A binder for this site has to satisfy two kinds of chemistry at once. The surface of the target, a bacterial DUF4286 family protein, mixes leucine, isoleucine and phenylalanine, which favor burial, with charged and polar groups that need water or a suitable partner. All structures and binding outcomes here come from computation, with no experimental measurement behind them.

Target sequence: MIIYEVNLTVNNSVAEQYEKWLTDHIREMLSFEGFISADWYEVEGSESNKSVWSIHYRLKNRESLENYFREHAQRMRQEGLRRFAGKFSAHRRILLQKENLAAEA

Starting binder, a 67-residue minibinder: EEELAYFFLGMDDEEKRGIMAFLQEAFEATEDEEERRRIERMMEEIMRALEAFWELEDEMLLRALQQ

A model of the two together, with the target as the first chain:
Amino acid sequence: MIIYEVNLTVNNSVAEQYEKWLTDHIREMLSFEGFISADWYEVEGSESNKSVWSIHYRLKNRESLENYFREHAQRMRQEGLRRFAGKFSAHRRILLQKENLAAEA
Amino acid sequence: EEELAYFFLGMDDEEKRGIMAFLQEAFEATEDEEERRRIERMMEEIMRALEAFWELEDEMLLRALQQ
């Protein structure tokens, strides 16, 4: 299981519109094979004129991510660019869980 | 045509996105059909340059995952 992390910096001038679009965008992402869930975080301490979000997509395995990059990623990114070109940026990385440490009960 | 594609490939990612936004506004504002077609070709070239960049970025992410 892997996390595909997408970090978004969005100009506040379009943040409300972007958020509505992003909700539907994430739902479409979750329709692709091997996508299990998405956690959507707001990042505190951002610049005064920007909203910063981090989306953690949980995927079954590496092959699911490879398939997404090959089959869907270009189209999905084009959709955001066509609507919000110049008003957002995206930064992507992959997270592998090293450990799951829990508080003792 | 090739020269235009080379020009867009030489820009960084943020510059390409800014030019795309400008071209989209210009496309909506112009009524001249030939000008609209010229703007559409420019947007297509920038999109191709962005797609090439995205493919490279995806390859780098997947390579890091193999380590």

The binder's second helix lies by target L81 and A85. Its third helix and tail run past target Q78, R77, F69, R92 and I94 to R62 and L96. Each candidate adds binder mutations to the template, the best design so far, and is compared with it.

The predicted effect of R17F/E40Q/L62M on target engagement is an improvement. Binder R17, in the second helix, touched target L81 but sat near the like charge of R92. F17 removes that potential repulsion and packs against both L81 and F88. M62 keeps the leucine's contacts, and position 40 has no stable partner. R17F is the likeliest cause, although it is not tested alone. This candidate becomes the template.

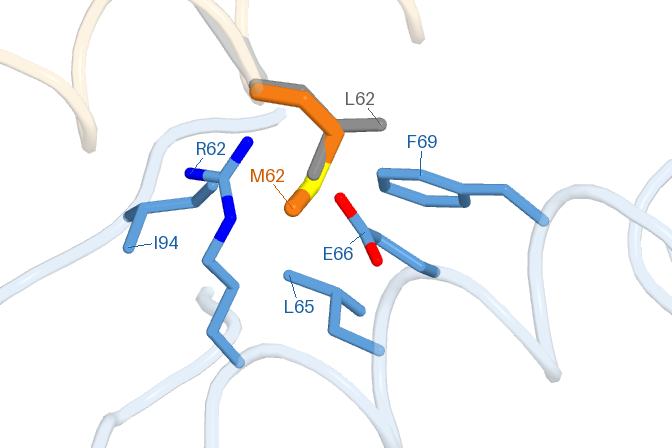
L62M beside target R62, L65, E66 and F69, with the old side chain gray, the new one orange and target residues blue. Throughout, dashed lines are the polar contacts of just the one model drawn; some don't hold up in repeat predictions, and the text doesn't count them.

For A21G/L61F/M62R/L65F, predicted binding is much lower. No reliable pose emerges, so only the old contacts offer clues. Binder M62 lay against target R62, L65, E66 and F69, where arginine would bring charge to partly nonpolar surroundings. The flanking phenylalanines may crowd the surface around target I94, and glycine may weaken the second helix. The template stays.

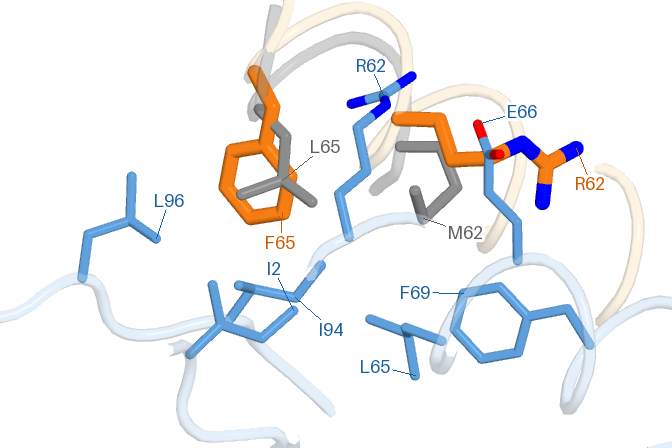
L65F/M62R laid onto the template's pose, near target R62, L65, F69, I94 and L96.

With E51M/L61W, the modelled complex seems more tightly bound. Binder E51, in the third helix, hydrogen-bonded to target Q74 and Q78. Methionine trades those bonds for packing along Q74, R77, Q78 and L81, plausibly avoiding the cost of stripping water from a carboxylate. W61 keeps target R92 and I94, gives up R93 and reaches F69. The pose also shifts: binder F17 leaves L81 and gains S89 and A90, while binder E28 pairs with target K87. Both mutations carry forward.

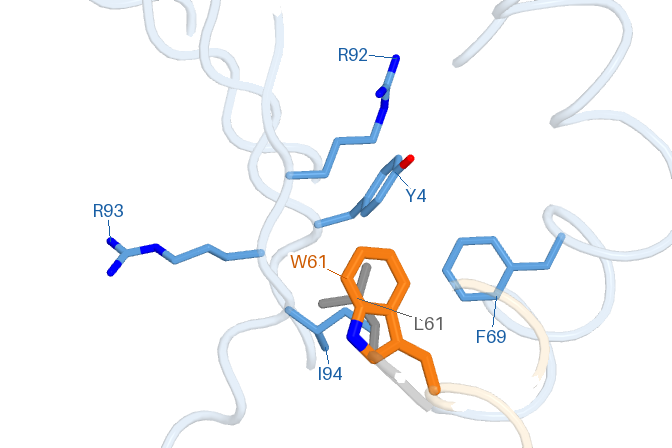
L61W with target F69, R92, R93 and I94.

When F17T/M51N/D58W/Q67M is introduced, predicted binding declines sharply, and the binder cannot be placed with confidence. Smaller polar residues replace binder F17, which covered the target's F88 to A90 strand, and M51, which reached L81. Tryptophan cannot make binder D58's salt bridge to target R77. Binder Q67 only grazed the target, so the other changes are the stronger suspects. None is kept.

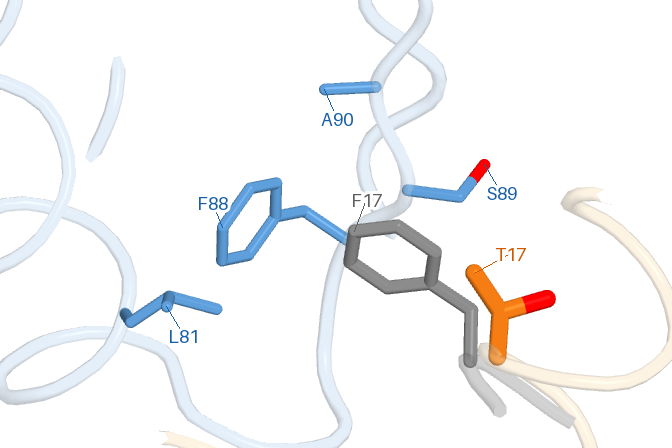
F17T laid onto the template's pose, near target L81, F88, S89 and A90.

A21L/E28I has a strongly unfavorable predicted effect on engagement, again leaving no trustworthy pose. Binder A21 sat against the target's loop at G86, where leucine may fit awkwardly, and isoleucine removes binder E28's salt bridge to K87. Either change, or their combination, could be responsible. The template is unchanged.

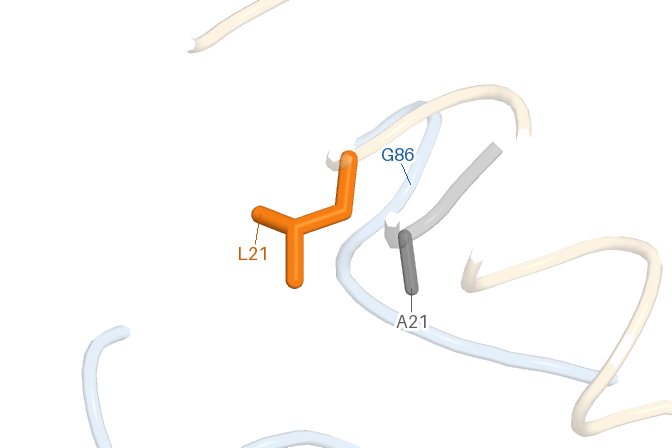
A21L beside target G86.

For M20L/Q24R/F27L/Q66P, computed binding is higher. Binder Q24 only rested on target G86, whereas the longer R24 also lies along K87 and hydrogen-bonds to the backbone of A85. Exposed loop carbonyls are natural partners for arginine. In the tail, binder Q66 skimmed target E66, while P66 packs on L96 and may stiffen the chain. L20 trades packing on A85 for a faint touch on G86, and position 27 has no lasting contact. Elsewhere, binder W54 and E57 gain polar bonds to target R92. The whole set enters the template.

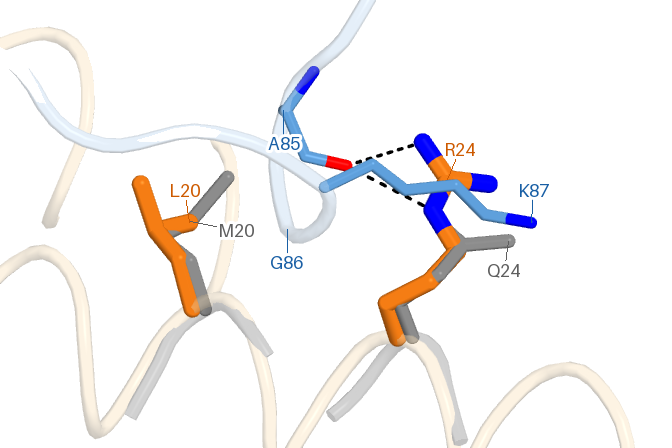
Q24R/M20L beside target A85, G86 and K87.

With D13N/L50I, the complex is predicted to be more tightly bound. Binder L50 hardly reached target L81, but isoleucine, which branches nearer the backbone, packs against it. Binder F17 also regains L81, and L20 settles onto A85 and G86. D13 only brushed target A90 and N13 has no consistent partner, so better nonpolar packing is the more plausible explanation. This becomes the template.

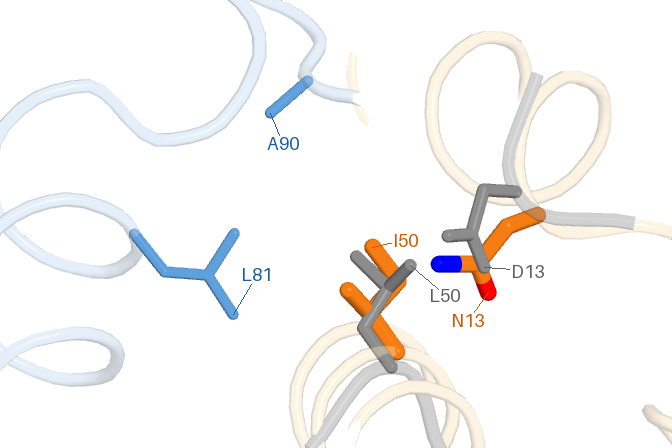
L50I/D13N with target L81 and A90.

Introducing I50W/P66E makes predicted binding fall steeply. Despite its size, binder W50 scarcely touches target L81, which suggests that shape matters more than bulk here. Binder E66 abandons proline's packing on target L96 and sits near the like charge of the target's own E66. The pose moves, and binder F17 loses L81. Both mutations are discarded.

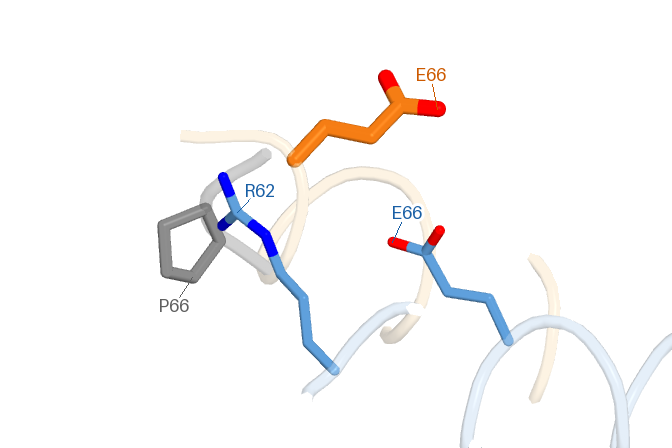
P66E near target R62 and E66, with the old binder laid onto the new pose.

A21S/E33P/R41E leaves predicted engagement comparable to the template's. Binder S21 keeps alanine's contact with target G86 and adds a hydrogen bond to its backbone, perhaps only replacing a bond to water. Positions 33 and 41, in the third helix, have no stable target partner before or after. The template is retained.

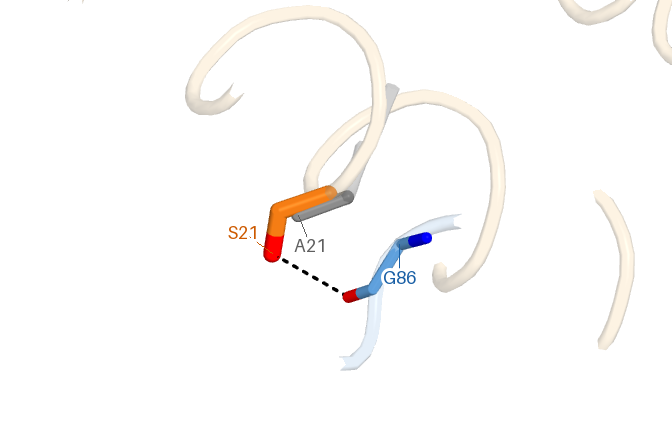
A21S beside target G86.

For L4T/M11F/E45V, modelled binding is steady. These positions lie in the binder's first helix, the following loop and the third helix, and none engages the target consistently with either side chain. That probably explains why such different chemistry matters so little. Nothing carries forward.

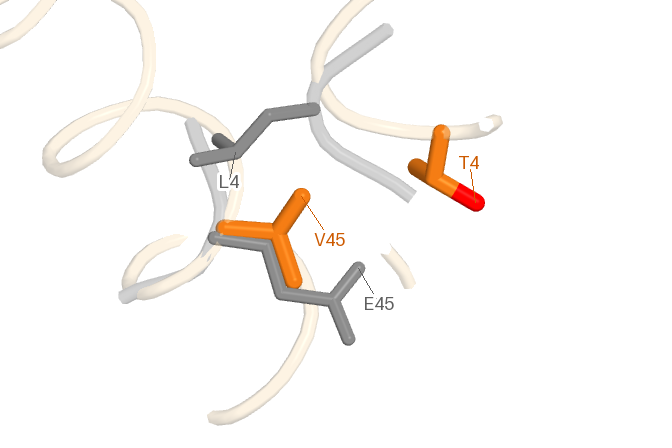
L4T/E45V, with no target residue close enough to be drawn.

With L20K/E57M/L65V/P66I, the computed complex seems far more loosely bound and has no dependable pose. Lysine puts a charge where binder L20 covered target A85 and G86, and methionine removes binder E57's salt bridge to R92. In the tail, valine may be too short to span target R62, I94 and L96 as leucine did, while isoleucine gives up proline's rigidity. The blame cannot be divided, and the template stands.

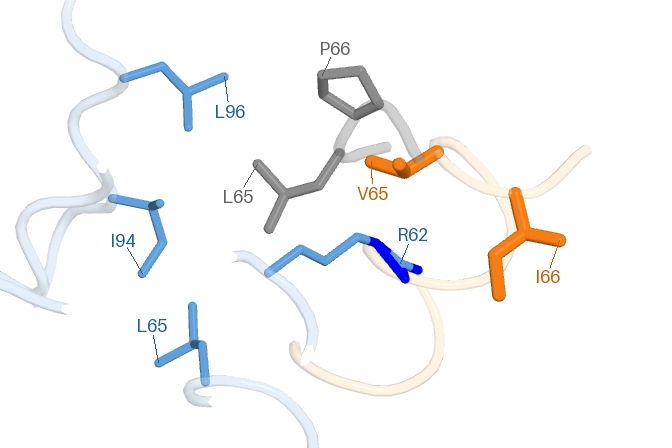
L65V/P66I laid onto the template's pose, near target R62, L65, I94 and L96.

When F17H/A21S/D58T/W61R goes into the template, predicted binding drops heavily, with no convincing placement. A21S was tolerated earlier, which points to the others. Histidine makes binder position 17 more polar beside target L81 and F88. Threonine loses binder D58's salt bridges to target R77 and R92, and binder R61 would add positive charge next to R92. The candidate is set aside.

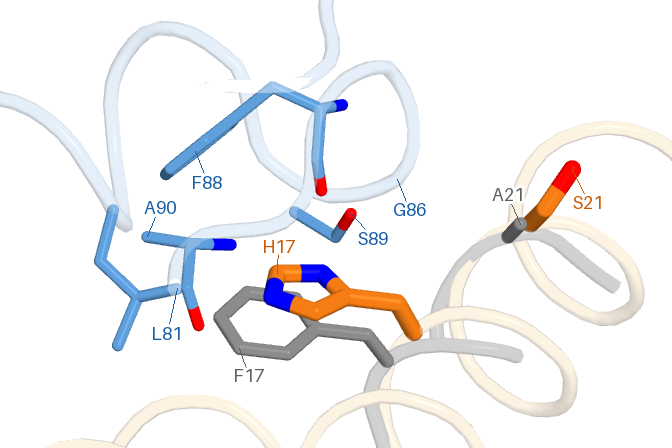
F17H/A21S laid onto the template's pose, near target L81, G86, F88, S89 and A90.

Under F17I/L65E, predicted engagement is greatly reduced. Binder I17 only skims target G86, F88 and S89, where phenylalanine packed across L81, F88, S89 and A90. Hydrophobicity alone apparently does not reproduce the ring's reach. Binder E65 loses leucine's hold on target R62, I94 and L96. Two nonpolar anchors weaken together, so their separate costs are unknown. The template is kept.

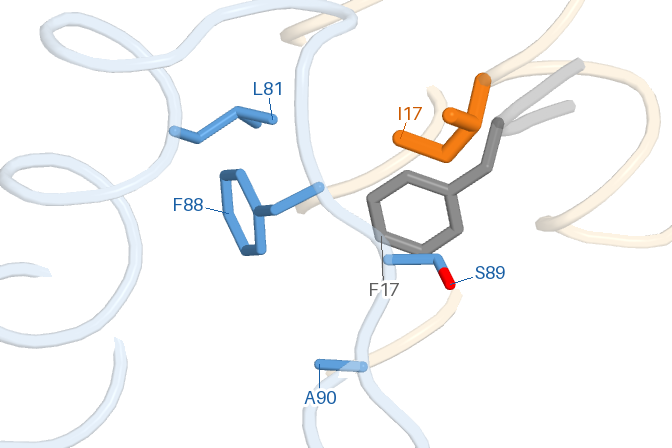
F17I with target L81, F88, S89 and A90.

For A21I/R24K, expected binding is about the same. Binder I21 still rests on target G86, so size at this position cannot by itself explain the A21L/E28I result. Binder K24 lies along G86 and K87 without arginine's hydrogen bond to A85, suggesting that this bond is dispensable. Neither mutation is adopted.

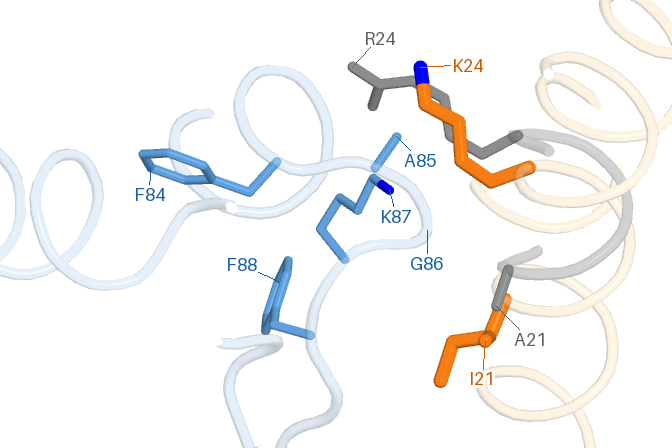
R24K/A21I beside the target segment from F84 to F88.

With R24F/E57Q/W61D, the modelled complex seems just as tightly bound. Binder F24 preserves packing on target G86 and K87. Yet binder Q57 loses the salt bridge to target R92, D61 keeps only I94 of tryptophan's partners, and the pairing of binder E28 with target K87 disappears. The contacts do not explain why these losses cost so little, but they caution against treating every salt bridge or large ring as essential. The template remains.

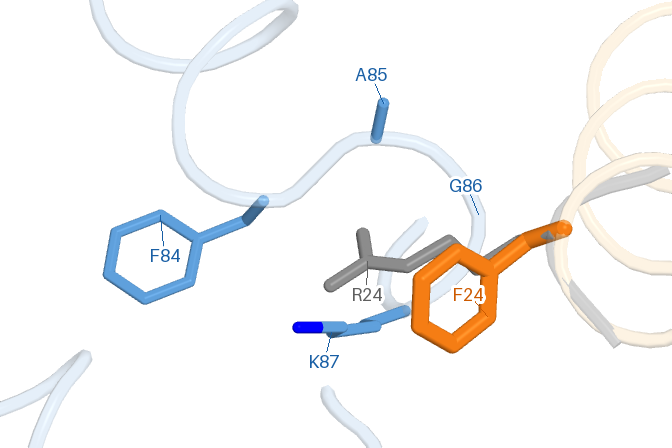
R24F beside target F84, A85, G86 and K87.

Once E28V/E57N/M62H is introduced, predicted binding declines markedly, and no pose is well defined. Binder positions 28 and 57 lose their salt bridges to target K87 and R92, but both bridges also vanished in the previous candidate at little cost. Suspicion therefore leans toward M62H, which puts a polar ring where methionine fitted among target L65, E66 and F69, although it is not isolated. These mutations are dropped.

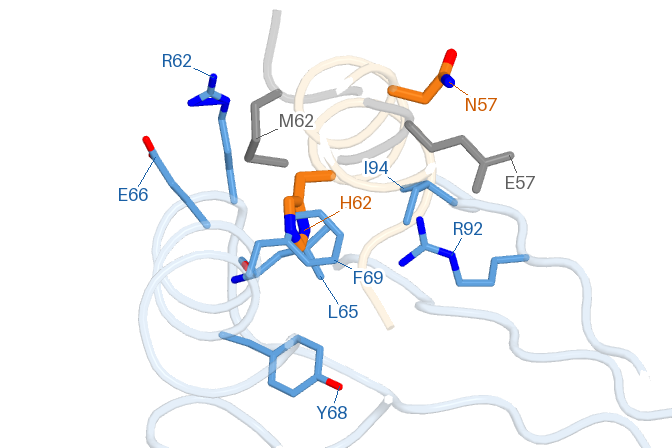
M62H/E57N laid onto the template's pose, near target R62, L65, E66, F69, R92 and I94.

The best design overall is the template reached with D13N/L50I, which also carries R17F/E40Q/L62M, E51M/L61W and M20L/Q24R/F27L/Q66P. It is predicted to bind far better than the starting binder, with a confidently modelled interface.

Final sequence: EEELAYFFLGMDNEEKFGILAFLREALEATEDEEERRRIQRMMEEIMRAIMAFWELEDEMWMRALPQ

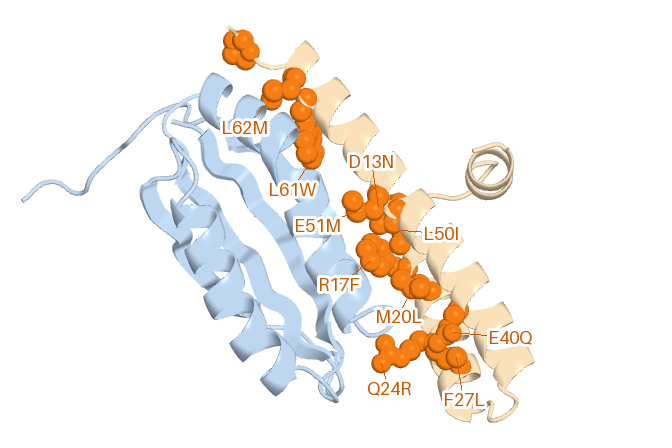
The whole final complex, with the target pale blue, the binder pale orange and side chains that differ from the start as orange spheres.

The predictions favor a binder that fits nonpolar side chains to both ends of this site, though the mutations came in groups and each preference is an inference. At one end, binder F17 spreads an aromatic ring over target L81 and F88 to A90, I50 and M51 close around L81, and L20 covers A85 and G86. At the other, methionine or leucine at binder 62 meets target L65 and F69, while binder L65 and P66 cover the patch around I94 and L96. Between them, an aspartate at binder 58 complements target R77 and R92, beside the packing of binder W54.

There is more latitude at binder 21, which accepts alanine, serine or isoleucine, and at 24, where arginine, lysine or phenylalanine can lie along the target's loop. Binder W61 and the salt bridges from E28 and E57 appear negotiable in some combinations. The predictions argue against smaller or polar replacements for binder F17, charged or polar residues at binder 62 and 65, tryptophan at 50, and charges placed next to their like at target R92 or E66.